# A helical minibinder against avian ribonuclease H

The target was a ribonuclease H from Neognathae, the group that includes most living birds, and the sequence may represent a single domain.

Target sequence: MIQELESQGAVSKTHSPFNSPIMPVRKSDGEWRLTVDYRGLNEVTPSLSAAVPDMLELQCELESKAERWYATIDIANVFFSIPLAAECRPQFAFTWRAVQYTWKRLPQGWKYSPIICHGLIQAALEKGEALEHLQYINDIIVWGNTAMEMFEKGEKIIQILLEAGFAIKKSKVKVPGGKMARWMESDSH

Starting binder, 86 residues: LFSEEIIFLLHILFNLFEAKSEAFASLLNLALDNIIDQLKDEYKEEVEEKIASGSSDSEEIKKEYEEFLKEYKKIKKEMKERKKKQ

Predicted structure:
């Protein structure tokens, strides 16, 4: 876990007067994710609730499209694409097995990390003139009354993201009244 | 409670980058510019709410907000200069 993050250039060893506790989280697939408990920092800063759409509002939008073709696009590793400036790193330090580390990339567990990720992807989609879509952080949803309409929107978004240097983790398609099916899976930058 | 932490957050957002490419840096600067403006607007609303609720330290809260605005304006000017160079 920590060795993989270090080899990816996401963390490095450090000596910092600050330290936050770790909170390893087991995902539903049995994999572990390292999350740092930044509640002290997170609680004293504004929430910026309007920066990312509310999940409940997004779910209502999806339910209104349940009888349409829709696709979801999941962007790979955006957090690790955003470097953290050296002067900011000491504040995000944490300890794992008696060794202190800090983030070289956007920290996992900081409440502003998903906000920055969402804003970066949004800026890329706007610059590339993406067609009609919904976005929640690194998840993008497109839809259409026909498969062709939905695929046109999805292919435009994928093109924009690849040209901007993002990688696509996976994409799935749902037919009206049907089940999700794999459309595309890629892990590139 | 927010003044020092919000100014710290503002500086983190401004100094976040070591750009990996000019195109990527341009996108990230746009995103952070928008986030910094949202932070200012949210802080302003929190300040106005505390003053309206009759907080006993309203004058101190106003002073802290004015110090934040000085840093905000300085950073917005520096971000504008960054855009000229890119």
């Amino acid at each position: 876990m920590i060795q993989e993050l270090e080899s990816q250039g996401a963390v490095s060893k450090t000596h910092s007067p600050f330290n936050s506790p770790i909170m390893p989280v087991r995902k539903s697939d049995g994999e572990w994710r390292l999350t740092v408990d930044y509640r002290g920092l997170n609680e004293v800063t504004p929430s910026l609730s309007a920066a990312v759409p509310d999940m409940l509002e997004l779910q209502c939008e999806l339910e209104s499209k349940a009888e349409r073709w829709y696709a979801t696009i999941d962007i790979a590793n955006v957090f690790f694409s955003i470097p953290l400036a050296a002067e900011c790193r000491p504040q995000f330090a944490f300890t794992w097995r008696a060794v202190q580390y800090t983030w070289k990339r956007l920290p996992q567990g900081w409440k502003y990390s998903p906000i920055i990720c969402h804003g970066l992807i949004q800026a890329a989609l706007e610059k590339g003139e993406a067609l009609e879509h919904l976005q929640y952080i690194n998840d993008i949803i497109v839809w259409g009354n026909t498969a062709m309409e939905m695929f046109e929107k999805g292919e435009k978004i994928i093109q924009i993201l690849l040209e901007a240097g993002f990688a696509i983790k996976k994409s799935k398609v749902k037919v009206p009244g049907g089940k999700m099916a794999r459309w595309m899976e890629s892990d590139s930058h | 409670l927010f003044s020092e932490e919000i100014i710290f957050l503002l500086h983190i957002l401004f100094n976040l980058f070591e750009a990996k490419s000019e195109a990527f840096a341009s996108l990230l600067n746009l995103a952070l510019d928008n986030i910094i403006d949202q932070l200012k607007d949210e802080y302003k609303e929190e300040v106005e709410e505390k003053i309206a609720s009759g907080s006993s330290d309203s004058e101190e809260i106003k002073k802290e907000y004015e110090e934040f605005l000085k840093e905000y304006k300085k950073i917005k000017k520096e971000m504008k200069e960054r855009k000229k160079k890119q």

The site was largely nonpolar. The binder's first helix ran from target V44 and P46 toward target C88, F92 and W110. A connecting loop lay near target S81 and L120, and the second helix followed the target's helical stretch from K127 back to I115, reaching the target loop around L48.

All structures and binding effects here were model predictions, and experiments might show otherwise. Each candidate was made from the current lead, the best design up to that point, and compared with it.

## The first helix and its surroundings

The first candidate carried E5→N, replacing a first-helix glutamate that rested against target V44. On this prediction, the replacement would make binding no different. Asparagine kept the contact, suggesting that the negative charge mattered little there.

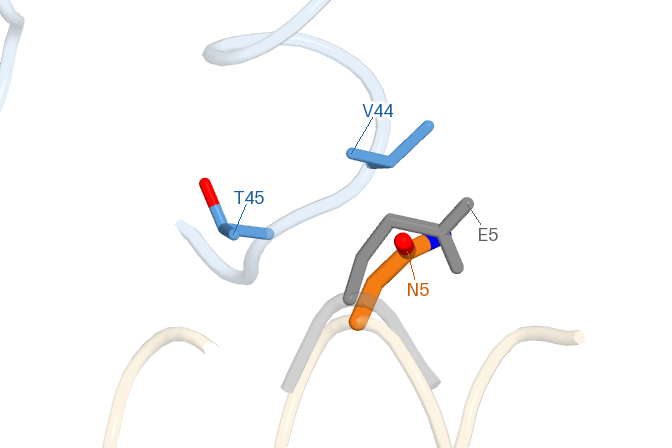
E5→N beside target V44 and T45, with the old side chain gray, the new one orange and target residues blue. Each close-up shows one of several predicted models, with close polar atoms joined by dashes; the discussion ignores those that don't recur across predictions.

The next combined L9→W, E18→I and I35→V. Binder L9 had touched target T45, W110 and Y112, while E18 grazed target P83 and I35, on the second helix, met target I115 and I116. Predicted binding stayed about where it was. The tryptophan reached target L41, V44 and P46 and hydrogen-bonded to the V44 backbone, but left Y112; the valine lost target I116, and position 18 remained marginal. Gains and losses may have cancelled.

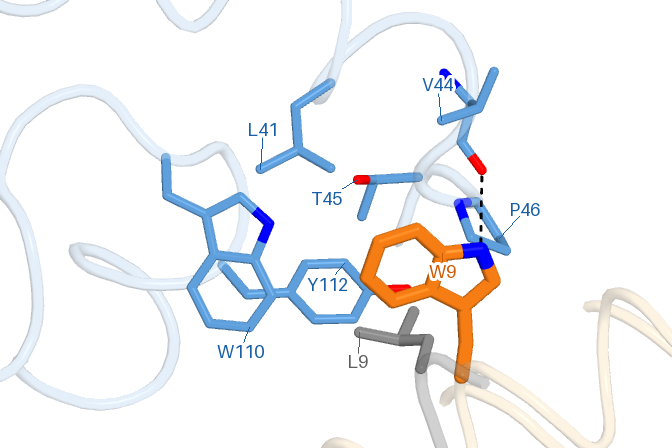
L9→W among target L41, V44, T45, P46, W110 and Y112.

F8→V and K20→Y replaced a phenylalanine lying against target Q91 and a loop lysine that just reached target S81. When they were introduced into the current lead, modelled binding was weakened. No reliable pose emerged, so the effect could not be traced to either the lost ring or the added one.

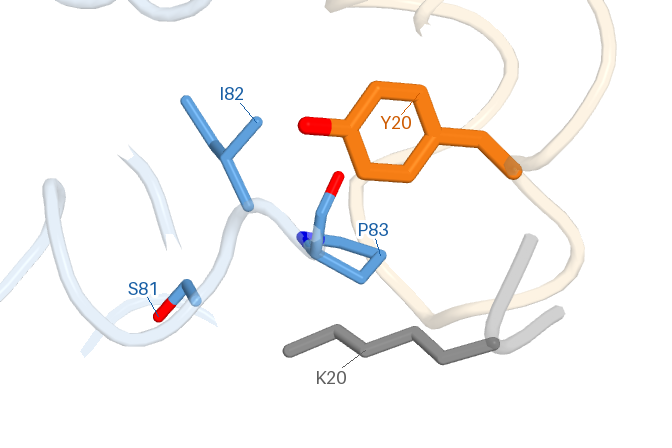
K20→Y near target S81, I82 and P83, with the variant laid onto the earlier design's pose.

## The two ends of the second helix

Q38→K changed a second-helix glutamine that only brushed target L48 and A51. This candidate was expected to bind far more tightly than the starting design, and it became the current lead. The lysine settled against target L48, probably because its long hydrocarbon stem could cover a leucine while its charge stayed in water. The first helix also adjusted: binder L9 gained target P46, N15 gained target C88, and I12 exchanged target C88 and F92 for Q91.

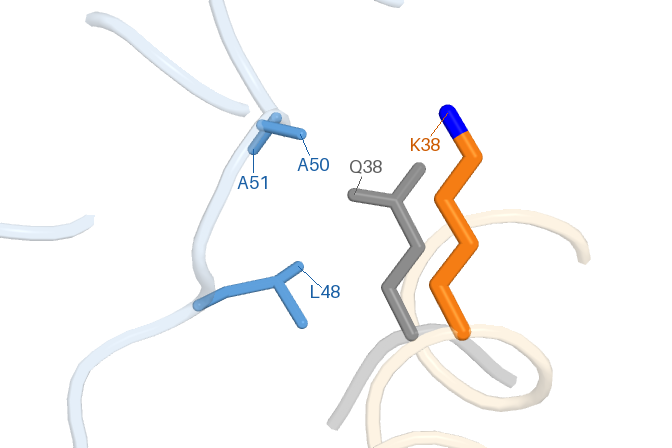
Q38→K beside target L48, A50 and A51.

With K38 in place, F24→M, L30→D and E42→D came together. In the binder's loop, F24 had contacted target S81, L120, G165 and F166. L30 skimmed target A123, and E42 lay against target L48 and S49, hydrogen-bonding to the serine. The prediction was for weaker binding. Methionine retained only target L120, whereas D42 lost its packing but kept the hydrogen bonds, and D30 stayed peripheral. Loss of the broad aromatic surface was a plausible cause, though it was not isolated.

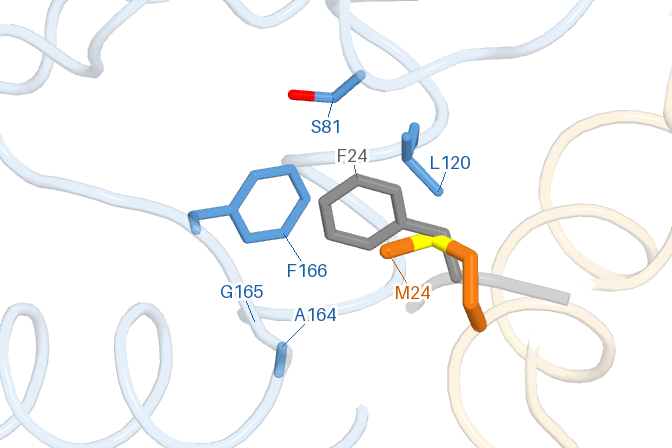
F24→M with target S81, L120, A164, G165 and F166.

F8→N and A23→W altered a ring that now touched target F18 and Q91, and a loop alanine at the edge of target A164. Computed binding became far worse, and the binder could not be placed with confidence. Both candidates lacking F8 had fared badly, hinting that the ring mattered, but each had also added a bulky aromatic residue to the loop.

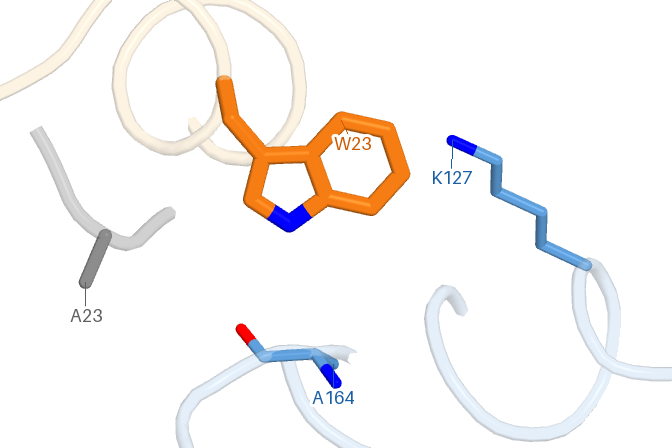
A23→W near target K127 and A164, with the variant laid onto the earlier design's pose.

## The nonpolar faces of both helices

I12→L and L16→W changed neighbouring turns of the first helix, where I12 met target Q91 and W110, and L16 met target L84 and C88. Their introduction greatly weakened predicted binding. The new leucine traded target Q91 for C88, and the tryptophan spread across target L84, F92, L106, P107, W110 and I116. Binder N15 lost target C88, and F24 lost target G165. Accommodating the large indole may have disturbed the surrounding fit, although the leucine could also have been responsible.

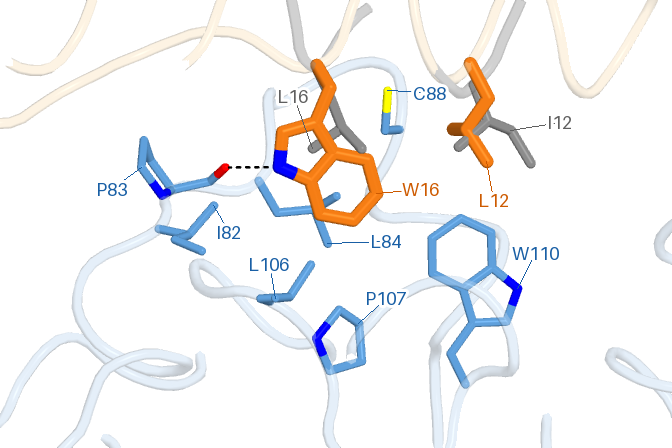
L16→W and I12→L among target I82, P83, L84, C88, L106, P107 and W110.

Another candidate joined E5→N, I12→F and F24→M. Binder E5 had touched target V44 and P46, I12 target Q91 and W110, and F24 the patch around target L120 and F166. The variant was expected to bind more weakly than the current lead. F12 engaged target C88, Q91, F92 and W110, and N5 hydrogen-bonded to the backbone of target V44, but M24 again held only target L120. That recurring loss may have outweighed any gain elsewhere.

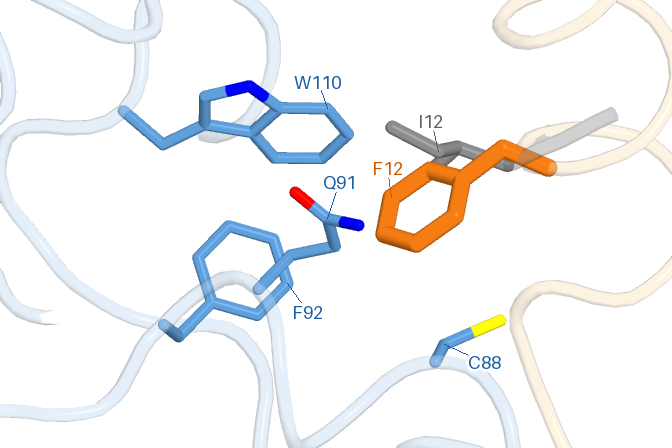
I12→F against target C88, Q91, F92 and W110.

L27→I reshaped a second-helix leucine lying on target A123, A124 and K127. On this prediction, binding would be far weaker. Isoleucine touched target L120 in place of K127, and binder F24 lost target G165 and F166. Since the two side chains are isomers, shape was the likely cause: branching nearer the backbone apparently disturbed the adjacent loop's fit.

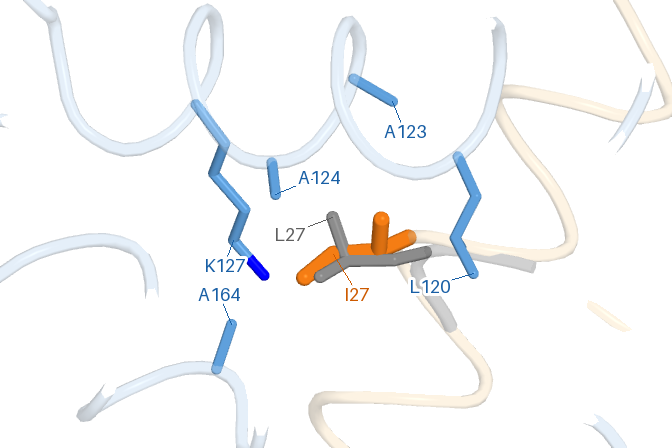
L27→I with target L120, A123, A124, K127 and A164.

K20→T, L32→Y and L39→Q followed. Binder K20 had no lasting contact, L32 rested on target I116, and L39 lightly touched target S47, L48 and Y112. Modelled binding got much worse. Without a dependable pose, crowding by tyrosine and the greater polarity of glutamine remained conjectures.

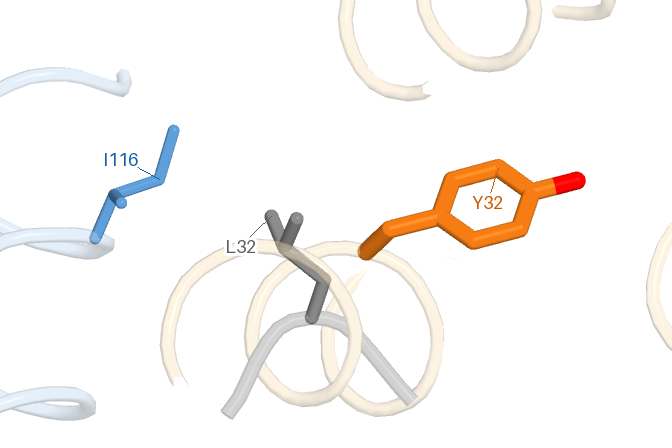
L32→Y beside target I116, with the variant laid onto the earlier design's pose.

F8→V, A19→S and L27→I replaced the ring on target F18 and Q91, a loop alanine with no steady partner, and the leucine on target A123, A124 and K127. Placed in the current lead, they sharply weakened predicted binding. No pose was convincing, but the result was consistent with that of L27→I alone.

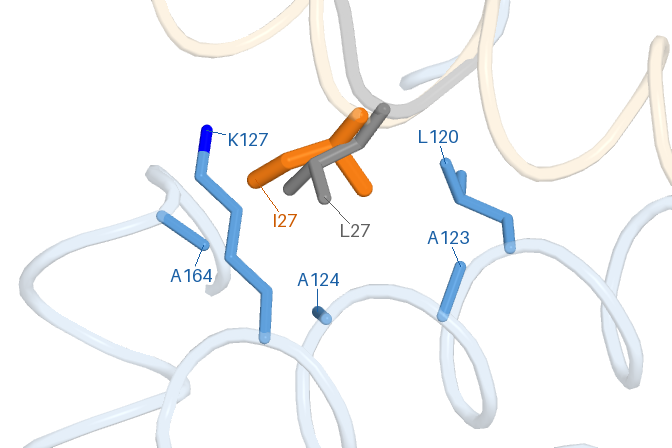
L27→I near target L120, A123, A124, K127 and A164.

E5→M and I35→L changed the glutamate on target V44 and P46 and the isoleucine on target Y112, I115 and I116. This candidate was expected to bind far more weakly. Methionine lost target P46, leucine lost target Y112, and binder N15 and L16 both left target C88. Position 35 may prefer branching near the backbone, a feature of the valine tolerated earlier, but neither replacement there was tested alone.

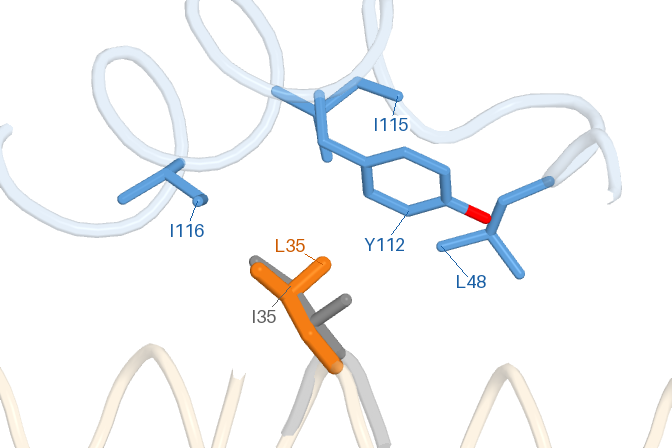
I35→L among target L48, Y112, I115 and I116.

I12→L was then paired with K38→Q, altering the isoleucine on target Q91 and W110 and reverting the lysine on target L48. The prediction was for much weaker binding. L12 again exchanged target Q91 for C88, and Q38 touched target A51 instead of L48. Undoing the lysine's earlier benefit could account for this, although leucine at position 12 had now appeared in two poor candidates.

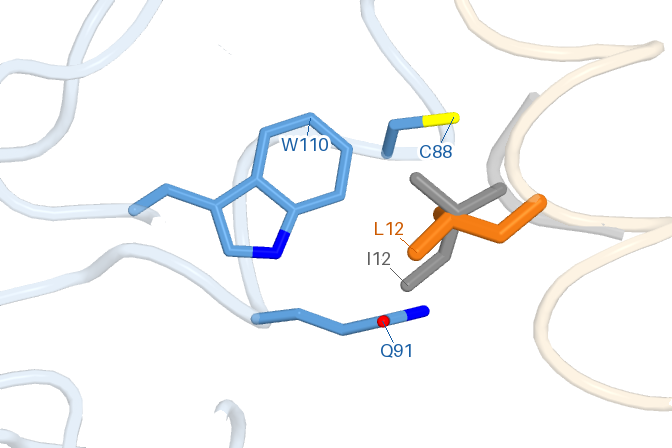
I12→L beside target C88, Q91 and W110.

I12→F and F17→G replaced that same isoleucine on target Q91 and W110, and a first-helix phenylalanine with no persistent target contact. Predicted binding got better, and the candidate became the current lead. F12 added target C88 and F92 to the position's partners, while binder L16 gained target I116. An aromatic ring plausibly suited the aromatic patch formed by target F92 and W110, and this time binder F24 was intact. Glycine made no steady contact, but an indirect contribution could not be excluded.

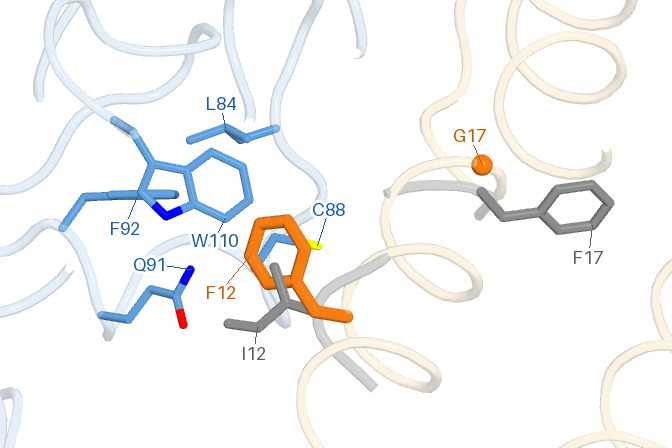
I12→F and F17→G with target L84, C88, Q91, F92 and W110.

## The polar rim and outlying surface

I35→M and E42→L changed the isoleucine on target I115 and I116, and the glutamate that lay on target L48 and hydrogen-bonded to S49. With both introduced, computed binding was greatly weakened, and no trustworthy pose remained. A leucine side chain cannot form those hydrogen bonds, and flexible methionine lacks isoleucine's branched shape, so either could have contributed.

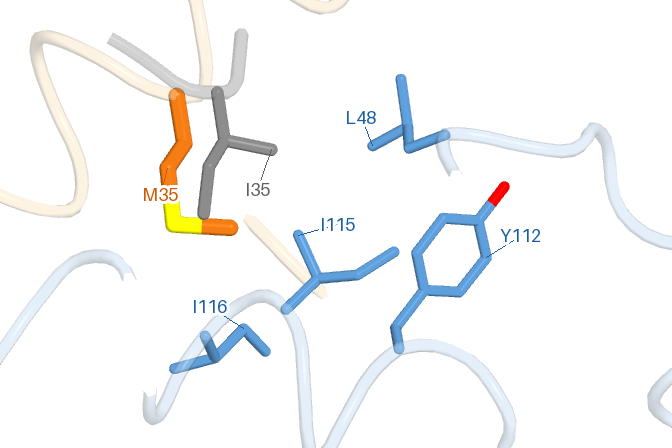
I35→M near target L48, Y112, I115 and I116.

L1→M, N34→K and E42→D replaced two residues without steady target contacts and that same glutamate at target L48 and S49. The variant was expected to bind more tightly, and all three replacements were carried forward. M1 reached target P46, and K34 formed a salt bridge with target E126. D42 gave up packing but preserved the hydrogen bonds to target S49, which binder K38 now also hydrogen-bonded. The new contacts probably helped; aspartate, seen earlier in a weaker candidate, may merely have been tolerated.

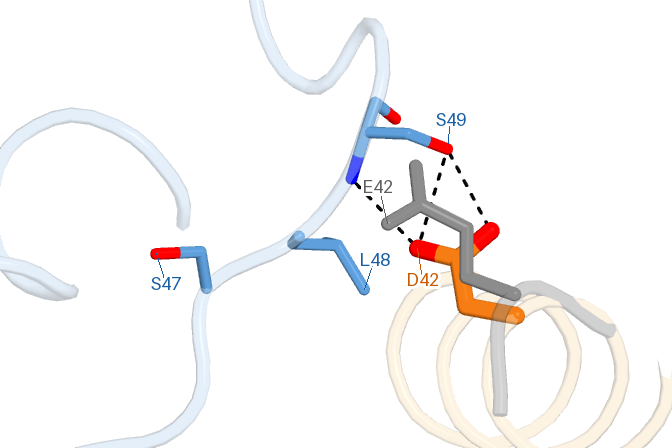
E42→D beside target S47, L48 and S49.

F14→K and K38→E altered a first-helix residue with no regular target partner and the lysine engaging target L48 and S49. On this prediction, they would make binding weaker. E38 still touched target L48 but lost both packing and hydrogen bonding with S49, while K14 remained unengaged. The lost serine interaction seemed the likelier cause, though the replacements were not separated.

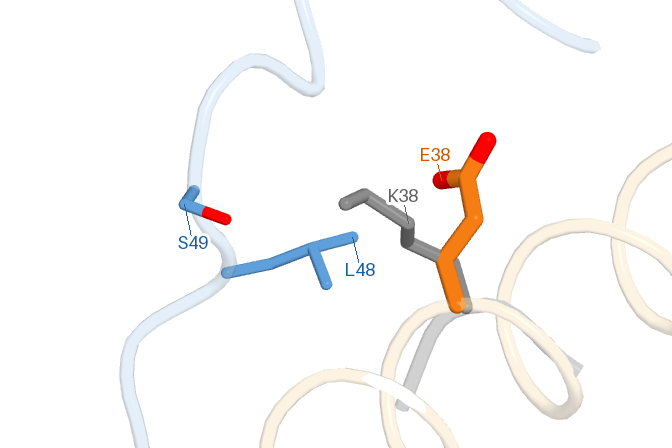
K38→E beside target L48 and S49.

E64→D shortened a third-helix glutamate that had no sustained contact with the target. Predicted binding stayed essentially where it was, and the current lead was kept. Aspartate likewise found no partner, as might be expected of a conservative change away from the interface.

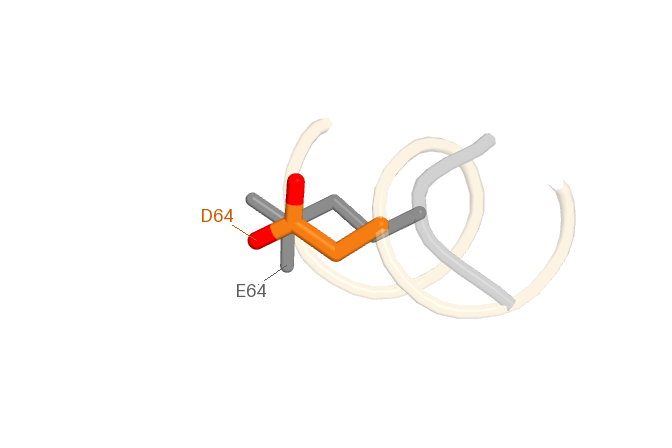
E64→D, with no target residue close enough to be drawn.

## The interface as a whole

The best design carried L1→M, I12→F, F17→G, N34→K, Q38→K and E42→D. It was predicted to bind far better than the starting design, with a confidently modelled interface.

Final sequence: MFSEEIIFLLHFLFNLGEAKSEAFASLLNLALDKIIDKLKDDYKEEVEEKIASGSSDSEEIKKEYEEFLKEYKKIKKEMKERKKKQ

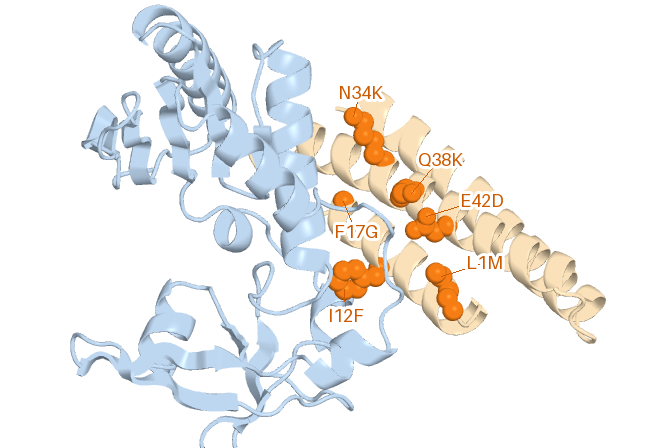
The final complex, with the target pale blue, the binder pale orange and side chains that differ from the start as orange spheres.

The predictions favored a closely fitted nonpolar centre. On the binder, this meant phenylalanine at 12 against target F92 and W110, phenylalanine at 24 against target L120 and F166, leucine at 16 and 27, and isoleucine at 35 over target I115 and I116. At the rim, they favored lysine at 38 against target L48 and S49, lysine at 34 opposite target E126, and a carboxylate at 42 to hydrogen-bond with target S49, with nonpolar residues at 1, 6 and 9 covering target P46. Of the retained replacements, only Q38→K showed its predicted benefit in isolation.

The clearest thing to avoid was isoleucine at binder position 27. On the less direct evidence of combined replacements, the predictions also disfavored removing the rings at 8 and 24, and placing leucine at 12 or 42, tryptophan at 16, leucine or methionine at 35, or glutamate at 38. Added bulk or similar hydrophobicity was no assurance of better predicted binding: this surface appeared to need particular side-chain shapes at its centre and well-placed polar partners at its edges.